Client: The target is an anti-sigma-factor antagonist from Methanoregulaceae.

Target sequence: MDLPETTFTLTVAKHDTAAILSVKGRIDATTAGEFEGAINSHIGMGERQIILDLSGLAYISSGGLRVLLATAKKLHSNGDRFVLCGLSVEVQKVMNLAGFTTIFSIYATVSDALAAVSSPK

Starting nanobody sequence: QVQLAESGGGLVQAGGSLRLSCAASGRTDILRYMGWFRQAPGKERDFVAGIWFSNGDKYYADSVKGRFTITRDNYKNTLYLQMDSLKPEDTAVYYCKGLIEVEEGTIKGGVWGQGTLVTVSS

Modelled complex:
């Protein structure tokens, strides 16, 4: 019997009008779809300001990068805020290789991200 | 090895249009994403538009949304950028980029073309 293999966890905390989605573990080719589903279920519940905390994320595949882009596209089309924070050195390197660091609002910490989304556009 | 070759740049007046092409050759089976970036003099390369091969999803920088259209030829591994309503601020060297994936979706790096110059005069 093959054990179920989950390579990441996603937990949610609310802070005022923002939702902080914290990811731990790995997002590889086999779990990118689960990652997308988890984010989308939260977006579908009317969250308007989404902070994705990646400080626990050790690895992200190309599929995971696509999910980040798809999420940004979906939220921005509704006028919502989507920001990232806590990128590890490894994840930052992948984002730089992809050329995506200018696409996202990226902050060093959750606190910085919270401050940013609390400010008027 | 993957090679990218851009073409279609040139001089155009503001309000005009250009179509850029990027032909991919070599081991194109390991490409999962292609996109366009641009670099104005003295600035960093900025994202313009990209397309994921798995589902055809397209992404645009806010500065070009509604004016530029990215497409891919299903048969030729060729990426296009249709640029309409061009402005002087679009003047830049435009680069094609491919994202290389290996086993288990691991990103190993990227490949750049040599660039094609677009100059938009007022």
């Amino acid at each position: 019997m093959d054990l179920p293999e989950t390579t990441f966890t996603l937990t949610v905390a609310k802070h005022d009008t923002a939702a902080i989605l914290s990811v731990k573990g790995r997002i590889d080719a086999t779990t990118a779809g689960e990652f997308e589903g988890a984010i989308n279920s939260h977006i579908g519940m009317g969250e308007r300001q989404i902070i994705l905390d990646l400080s626990g994320l050790a690895y992200i595949s190309s599929g995971g990068l696509r999910v980040l882009l798809a999420t940004a596209k979906k939220l921005h089309s509704n006028g919502d805020r989507f920001v990232l924070c806590g990128l590890s050195v490894e994840v930052q390197k992948v984002m730089n290789l992809a050329g995506f660091t200018t696409i996202f609002s990226i902050y060093a910490t959750v606190s910085d991200a919270l401050a940013a989304v609390s400010s008027p556009k | 090895q993957v090679q990218l070759a851009e073409s279609g740049g040139g001089l155009v007046q503001a309000g005009g249009s250009l179509r850029l092409s990027c032909a991919a050759s070599g081991r194109t089976d390991i490409l999962r994403y292609m996109g366009w970036f641009r670099q104005a003099p003295g600035k960093e390369r900025d994202f313009v538009a990209g397309i994921w091969f798995s589902n055809g999803d397209k992404y645009y920088a806010d500065s070009v949304k509604g004016r530029f259209t990215i497409t891919r030829d299903n048969y030729k591994n060729t990426l296009y950028l249709q640029m309409d309503s061009l402005k002087p601020e679009d003047t830049a060297v435009y680069y094609c980029k491919g994202l290389i994936e290996v086993e288990e979706g691991t990103i190993k790096g990227g490949v750049w073309g040599q660039g094609t110059l677009v100059t938009v005069s007022s």

Consultant: All the structures here are computer models, and the effects on binding are predicted from those models rather than measured.

Client: Numbering sequentially along each chain, what does p.Thr106Asp do in the binder's CDR3?

Consultant: It scores above the starting sequence and becomes the working design. Both threonine and aspartate hydrogen-bond to Tyr59 in a target loop. The partner is unchanged, so the gain may come from the charged carboxylate being a stronger acceptor for the tyrosine hydroxyl.

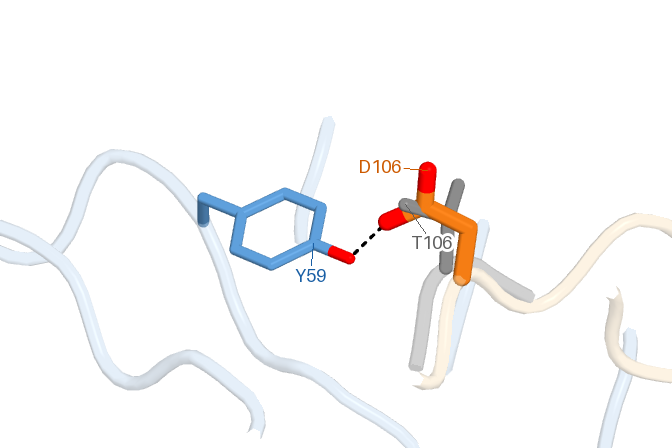
The p.Thr106Asp replacement beside target Tyr59, with the old side chain gray, the new one orange and target residues blue. The close-ups each come from a single predicted structure, whose polar contacts are dashed; the text counts only contacts that most of the models share.

Client: What about p.Ser54Leu and p.Gly56Asp in CDR2, with p.Glu103Gly in CDR3?

Consultant: The prediction is about level with the working design, so none is kept. These binder positions make no consistent contact with the target before or after, which may be why such different side chains are tolerated.

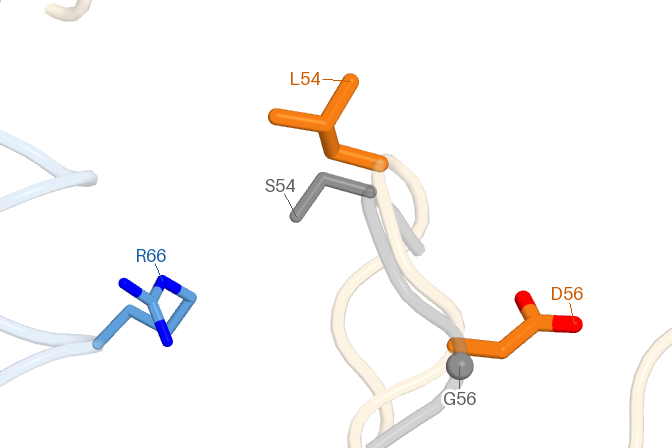
The p.Ser54Leu and p.Gly56Asp replacements, shown with target Arg66.

Client: And p.Trp52Phe, p.Asp57Tyr and p.Tyr59Trp, all in CDR2?

Consultant: That variant is strongly disfavored by the calculation and is dropped. In the working design, binder Trp52 lies against target Ser62, Arg66, Leu69 and Phe100, and binder Tyr59 against target Leu69, Ala70 and Lys73. Binder Asp57 forms a salt bridge with target Arg66. Resizing both rings while removing that charge plausibly spoils the fit, but the variant has no reliable binding pose to inspect.

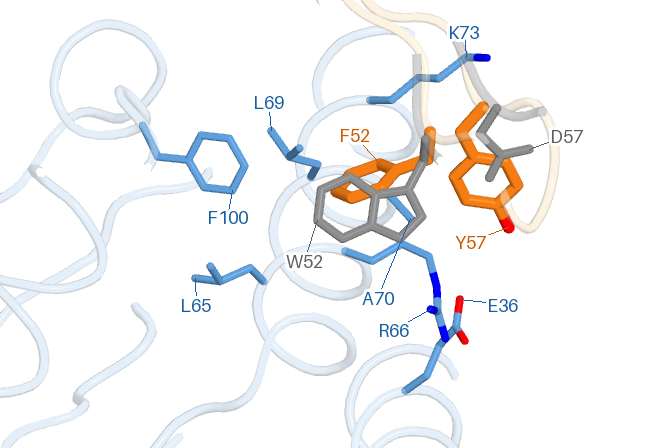
The p.Trp52Phe and p.Asp57Tyr replacements, with target Glu36, Leu65, Arg66, Leu69, Ala70, Lys73 and Phe100.

Client: How does p.Glu103Gly fare alone?

Consultant: Predicted affinity is essentially unchanged, and the working design stays. Neither residue engages the target steadily at this CDR3 position, so the glutamate seems dispensable. Binder Tyr59 picks up contact with target Arg66, to no evident benefit.

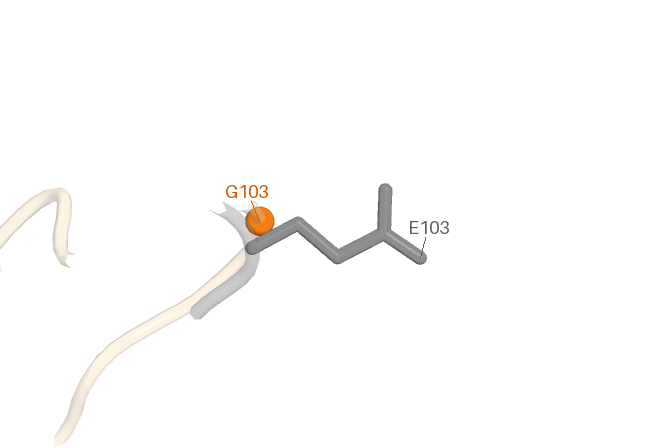
The p.Glu103Gly replacement, with no target residue near enough to draw.

Client: Suppose CDR3 takes p.Glu101Phe, p.Ile107Ala and p.Gly109Pro.

Consultant: It comes out far behind in the prediction, so we leave it. Binder Glu101 normally hydrogen-bonds to target Ser62, binder Ile107 rests on target Ser62 and Leu65, and binder Gly109 grazes target Leu97. Phenylalanine cannot make that bond, alanine offers less surface, and proline restricts the backbone. Any of these could matter, and the model gives no dependable pose.

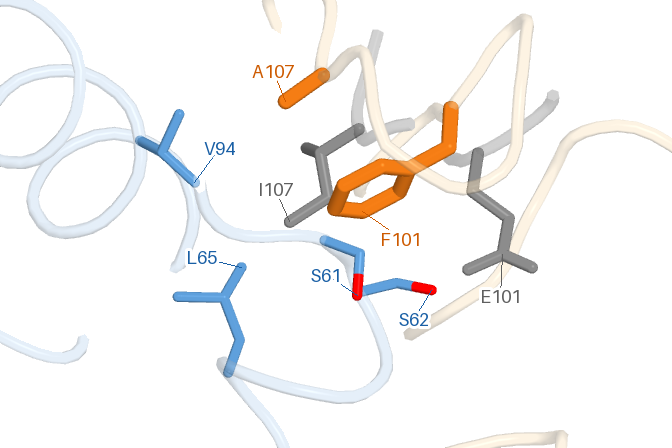
The p.Glu101Phe and p.Ile107Ala replacements, with target Ser61, Ser62, Leu65 and Val94.

Client: What happens with p.Gly105Glu, p.Gly109Leu and p.Gly110Trp?

Consultant: Predicted affinity decreases, and these are not retained. Binder Gly105 makes a backbone-to-backbone hydrogen bond with target Ser62, while the other two glycines only brush target Leu97. Adding side chains might crowd CDR3 or change its shape, though the variant's placement is too uncertain to tell.

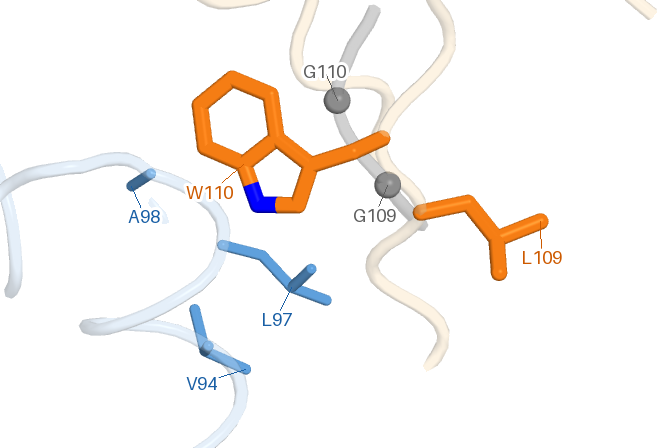
The p.Gly110Trp and p.Gly109Leu replacements, with target Val94, Leu97 and Ala98.

Client: How about p.Ser54Leu, p.Lys58Thr and p.Asp106Thr?

Consultant: This scores below the working design and is set aside. Binder position 54 still has no steady partner, position 58 keeps its backbone hydrogen bond to target Lys73, and position 106 still bonds to target Tyr59. Undoing the earlier gain from aspartate is a likely cause, although the other replacements may contribute.

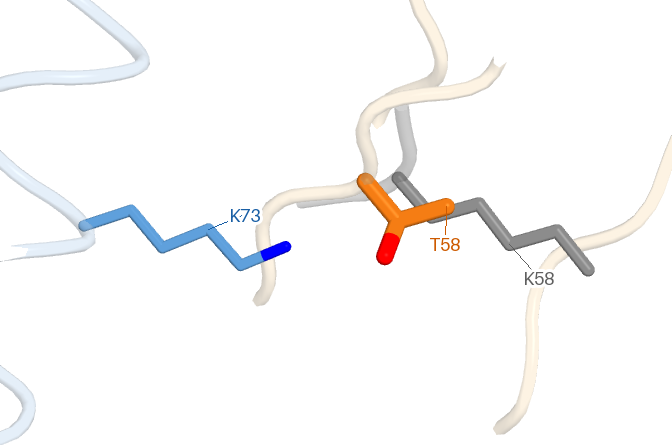
The p.Lys58Thr replacement beside target Lys73.

Client: What do p.Lys58Ile, p.Tyr59Arg and p.Gly109Ala give?

Consultant: A large decrease in predicted affinity, so the working design stands. No trustworthy pose emerges. The binder's backbone bond from position 58 to target Lys73 need not depend on lysine, and binder Gly109 hardly reaches target Leu97. I suspect the arginine, which trades the ring covering target Leu69 and Ala70 for a positive charge near target Lys73, but it is not isolated here.

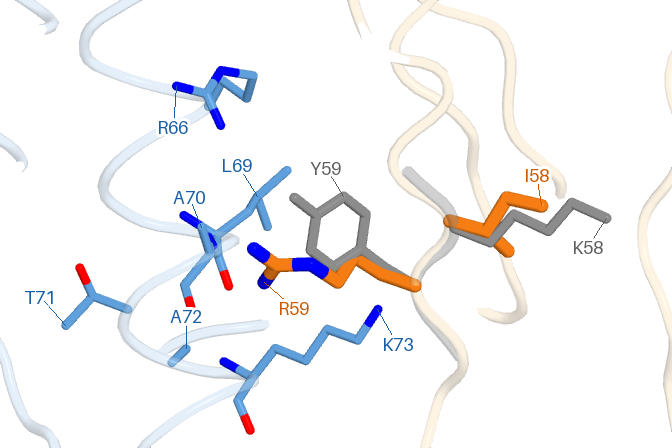
The p.Tyr59Arg and p.Lys58Ile replacements laid onto the working design's pose, with target Arg66, Leu69, Ala70, Thr71, Ala72 and Lys73.

Client: And p.Trp52Glu and p.Tyr59Val, together with p.Lys97Phe in CDR3?

Consultant: The calculation heavily disfavors them, and none carries forward. The binder loses both CDR2 rings that meet target Leu69, and glutamate is a poor partner for that nonpolar surface. Binder Lys97 also touches target Ala98 and donates a hydrogen bond to the backbone of target Leu97, a bond phenylalanine cannot supply. These are inferences from the old contacts, since the new pose is unreliable.

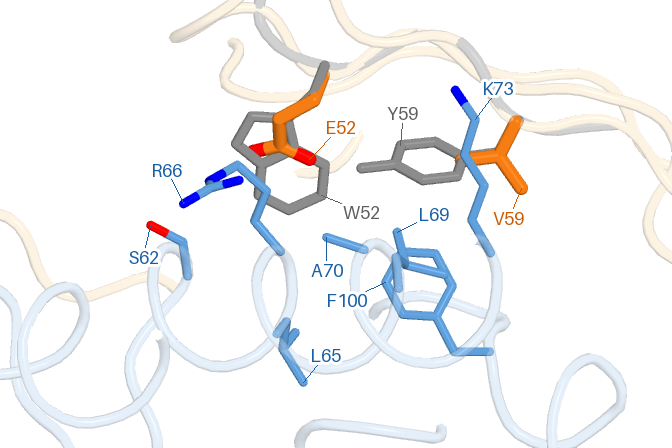
The p.Trp52Glu and p.Tyr59Val replacements laid onto the working design's pose, with target Ser62, Leu65, Arg66, Leu69, Ala70, Lys73 and Phe100.

Client: Where does p.Tyr59Arg land with p.Lys97Trp and p.Ile107Pro?

Consultant: Far below the working design, which we keep. Again the model cannot place the binder with confidence. The replacements remove its tyrosine from target Leu69, its lysine from the backbone of target Leu97, and its isoleucine from target Ser62 and Leu65. With separate parts of the interface disturbed together, the blame cannot be divided.

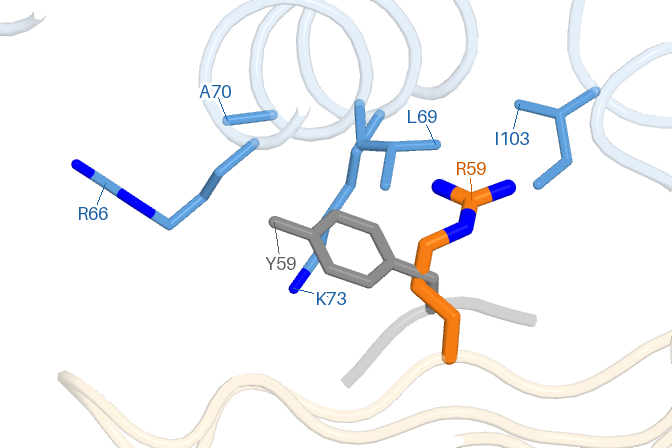
The p.Tyr59Arg replacement, with target Arg66, Leu69, Ala70, Lys73 and Ile103.

Client: What about just p.Ile100Leu in CDR3?

Consultant: It roughly ties in the prediction and is not adopted. The two side chains are similarly sized and hydrophobic, and neither holds a contact with the target. Binder Trp52 adds contact with target Leu65, without an apparent advantage.

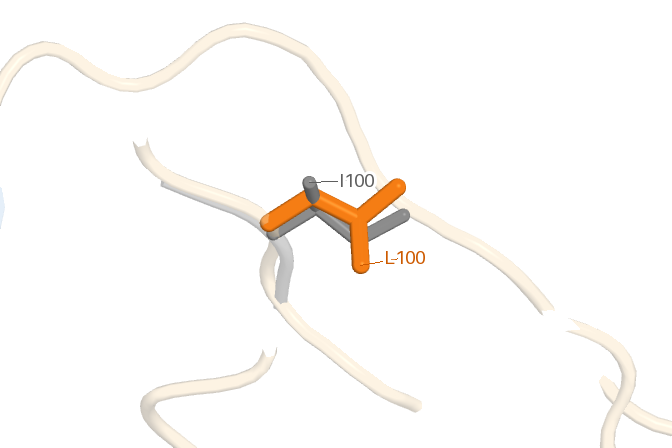
The p.Ile100Leu replacement, with no target residue within drawing range.

Client: And p.Ser54Trp, p.Lys97Ser and p.Gly109Val?

Consultant: Predicted affinity holds about steady, so the working design remains, although the pose shifts. Binder Trp54 reaches target Ser62, Leu65 and Arg66, where serine had no stable contact. Binder Ser97 touches target Leu97 without the lysine's hydrogen bond, and binder Val109 extends onto target Lys93 and Leu97.

Elsewhere, binder Tyr33 moves from target Phe100 to Ala98, bonding to its backbone. Binder Phe37 moves from target Gly99 to Leu97, and binder Phe47 leaves target Ile103. Gains and losses seem to cancel, suggesting that the binder's Lys97 is not indispensable.

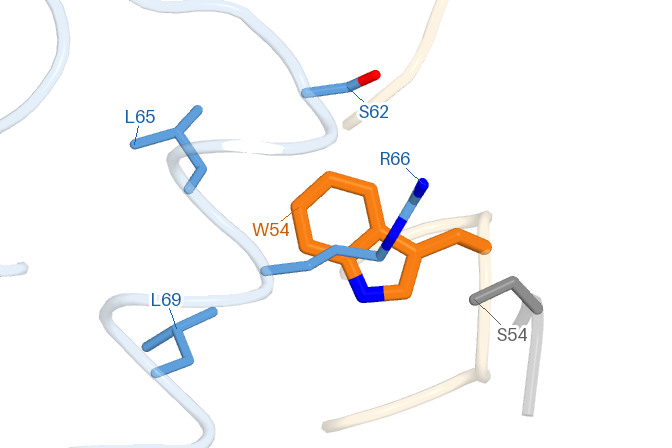
The p.Ser54Trp replacement, with target Ser62, Leu65, Arg66 and Leu69.

Client: What is the result of p.Asn55Pro, p.Lys58Pro and p.Gly110Lys?

Consultant: They come out far ahead in the prediction, giving a new working design. The local contacts hardly explain it. Binder positions 55 and 110 still only skim target Arg66 and Leu97, respectively, and position 58 loses its backbone bond to target Lys73.

Around them, binder Tyr33 in CDR1 exchanges target Phe100 for Ala98, and binder Phe47 in the framework gains target Ala98 and Gly99. Binder Phe37 leaves target Gly99, and binder Tyr59 leaves target Ala70. The prolines may stiffen CDR2 in a shape that seats well, but the credit belongs to the combination.

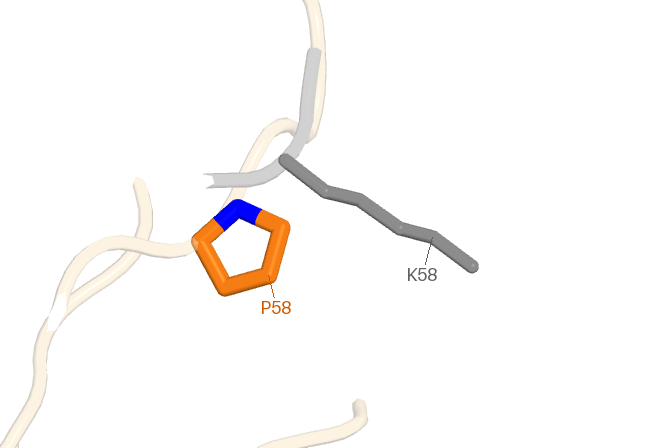
The p.Lys58Pro replacement, with no target residue close enough to show.

Client: From there, what about p.Asp57Arg, p.Leu99Met and p.Asp106Glu?

Consultant: Predicted affinity decreases sharply, and all three are discarded. By now binder Asp57 only brushes target Lys73, but arginine could bring like charges together. Methionine alters the binder's Leu99 contact with target Leu97, and glutamate lengthens the side chain that bonds to target Tyr59. Without a credible pose, these remain possibilities.

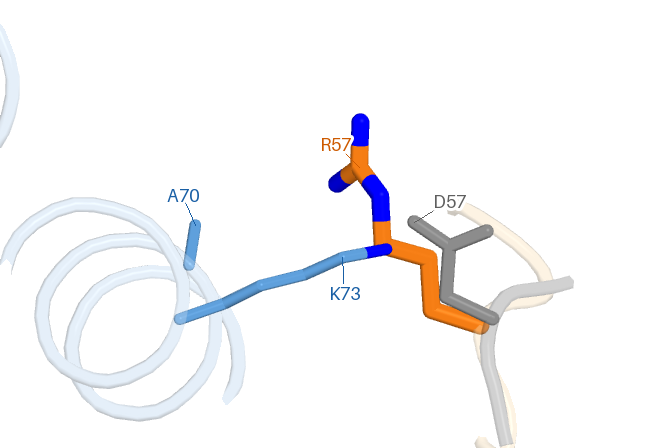
The p.Asp57Arg replacement laid onto the working design's pose, with target Ala70 and Lys73.

Client: How do p.Ser54Ile, p.Ile100Leu and p.Val102Thr compare?

Consultant: The variant is favored by the calculation and becomes the working design. Binder position 54 stays at the fringe of target Arg66, while binder positions 100 and 102 have no lasting contact either way. The contacts therefore leave the gain unexplained. The leucine made little difference alone in an earlier design, but that does not settle its role here.

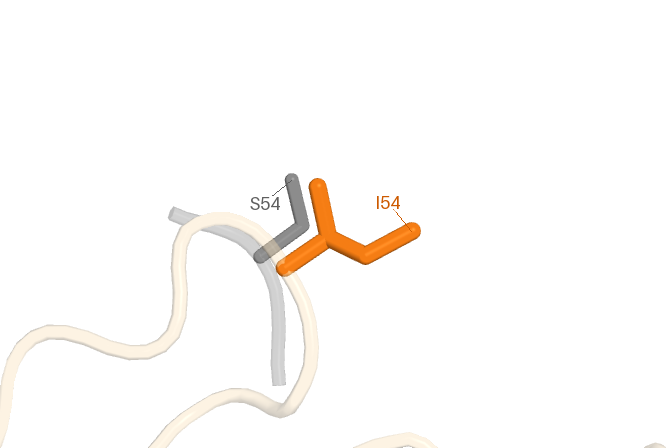
The p.Ser54Ile replacement, with no target residue near enough to appear.

Client: And p.Tyr33Asn, p.Ile54Pro and p.Tyr59Glu?

Consultant: That scores far below the working design and is not kept. Binder Tyr59 by now lies against target Leu69, Phe100 and Ile103 and hydrogen-bonds to the backbone of target Ala98. Glutamate merely grazes target Leu69 and Lys73. Binder Asn33 gives up the tyrosine's contact with target Ala98 and just brushes Ser62, while binder Pro54 loses a faint touch on target Arg66.

Binder Phe47 also leaves target Ala98 and Gly99, and binder Trp52 leaves target Ser62, though binder Leu99 gains target Ala98. Losing aromatic cover over this nonpolar patch is a plausible explanation.

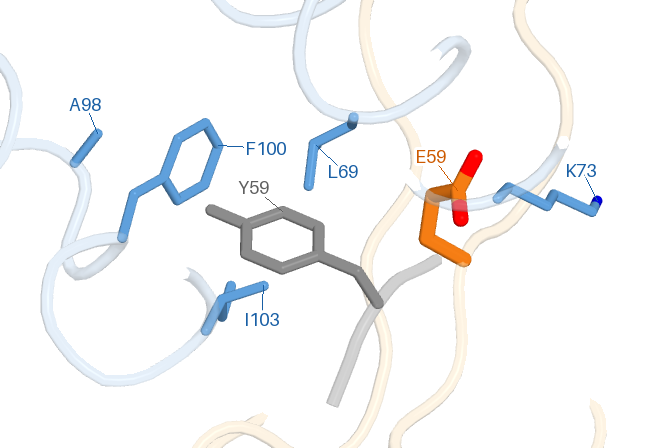
The p.Tyr59Glu replacement, with target Leu69, Lys73, Ala98, Phe100 and Ile103.

Client: Which design is best overall?

Consultant: The one carrying p.Ser54Ile, p.Asn55Pro, p.Lys58Pro, p.Ile100Leu, p.Val102Thr, p.Thr106Asp and p.Gly110Lys. It scores far above the start, with a confidently modelled interface in which the backbone bond from binder position 58 to target Lys73 reappears.

Its sequence is: QVQLAESGGGLVQAGGSLRLSCAASGRTDILRYMGWFRQAPGKERDFVAGIWFIPGDPYYADSVKGRFTITRDNYKNTLYLQMDSLKPEDTAVYYCKGLLETEEGDIKGKVWGQGTLVTVSS

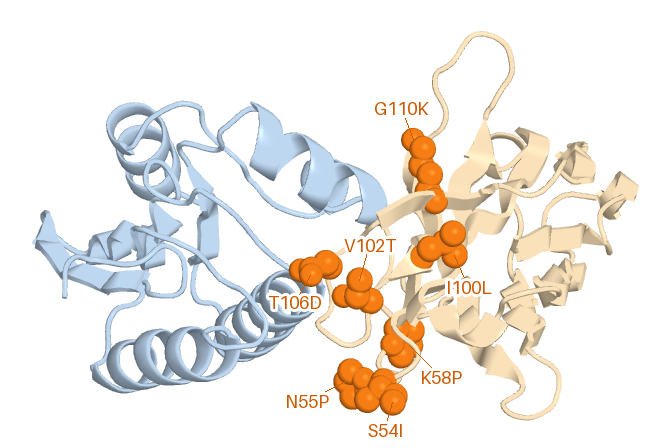
The whole final complex, with the target pale blue, the binder pale orange and side chains that differ from the start as orange spheres.

Client: So what does this target want from a binder?

Consultant: The predictions favor aromatic side chains over its largely nonpolar helical surface. Binder Trp52 spans target Ser62, Leu65, Arg66, Leu69, Ala98 and Phe100. Binder Tyr59 covers target Leu69, Phe100 and Ile103 and bonds to the Ala98 backbone, while binder Tyr33 and Phe47 also meet target Ala98.

In CDR3 they favor aspartate over threonine at 106, facing target Tyr59. The best design also keeps binder Glu101 and Gly105 hydrogen-bonded to target Ser62, with hydrophobic Ile107 alongside, and binder Lys97 and Leu99 at target Leu97. Prolines at binder positions 55 and 58 are favored as a set with Lys110, while binder positions 54 and 103 allow some variety.

The predictions argue against replacing binder Tyr59 or Trp52, or cutting back Ile107. Every variant that does so falls far behind, although each carries other replacements too.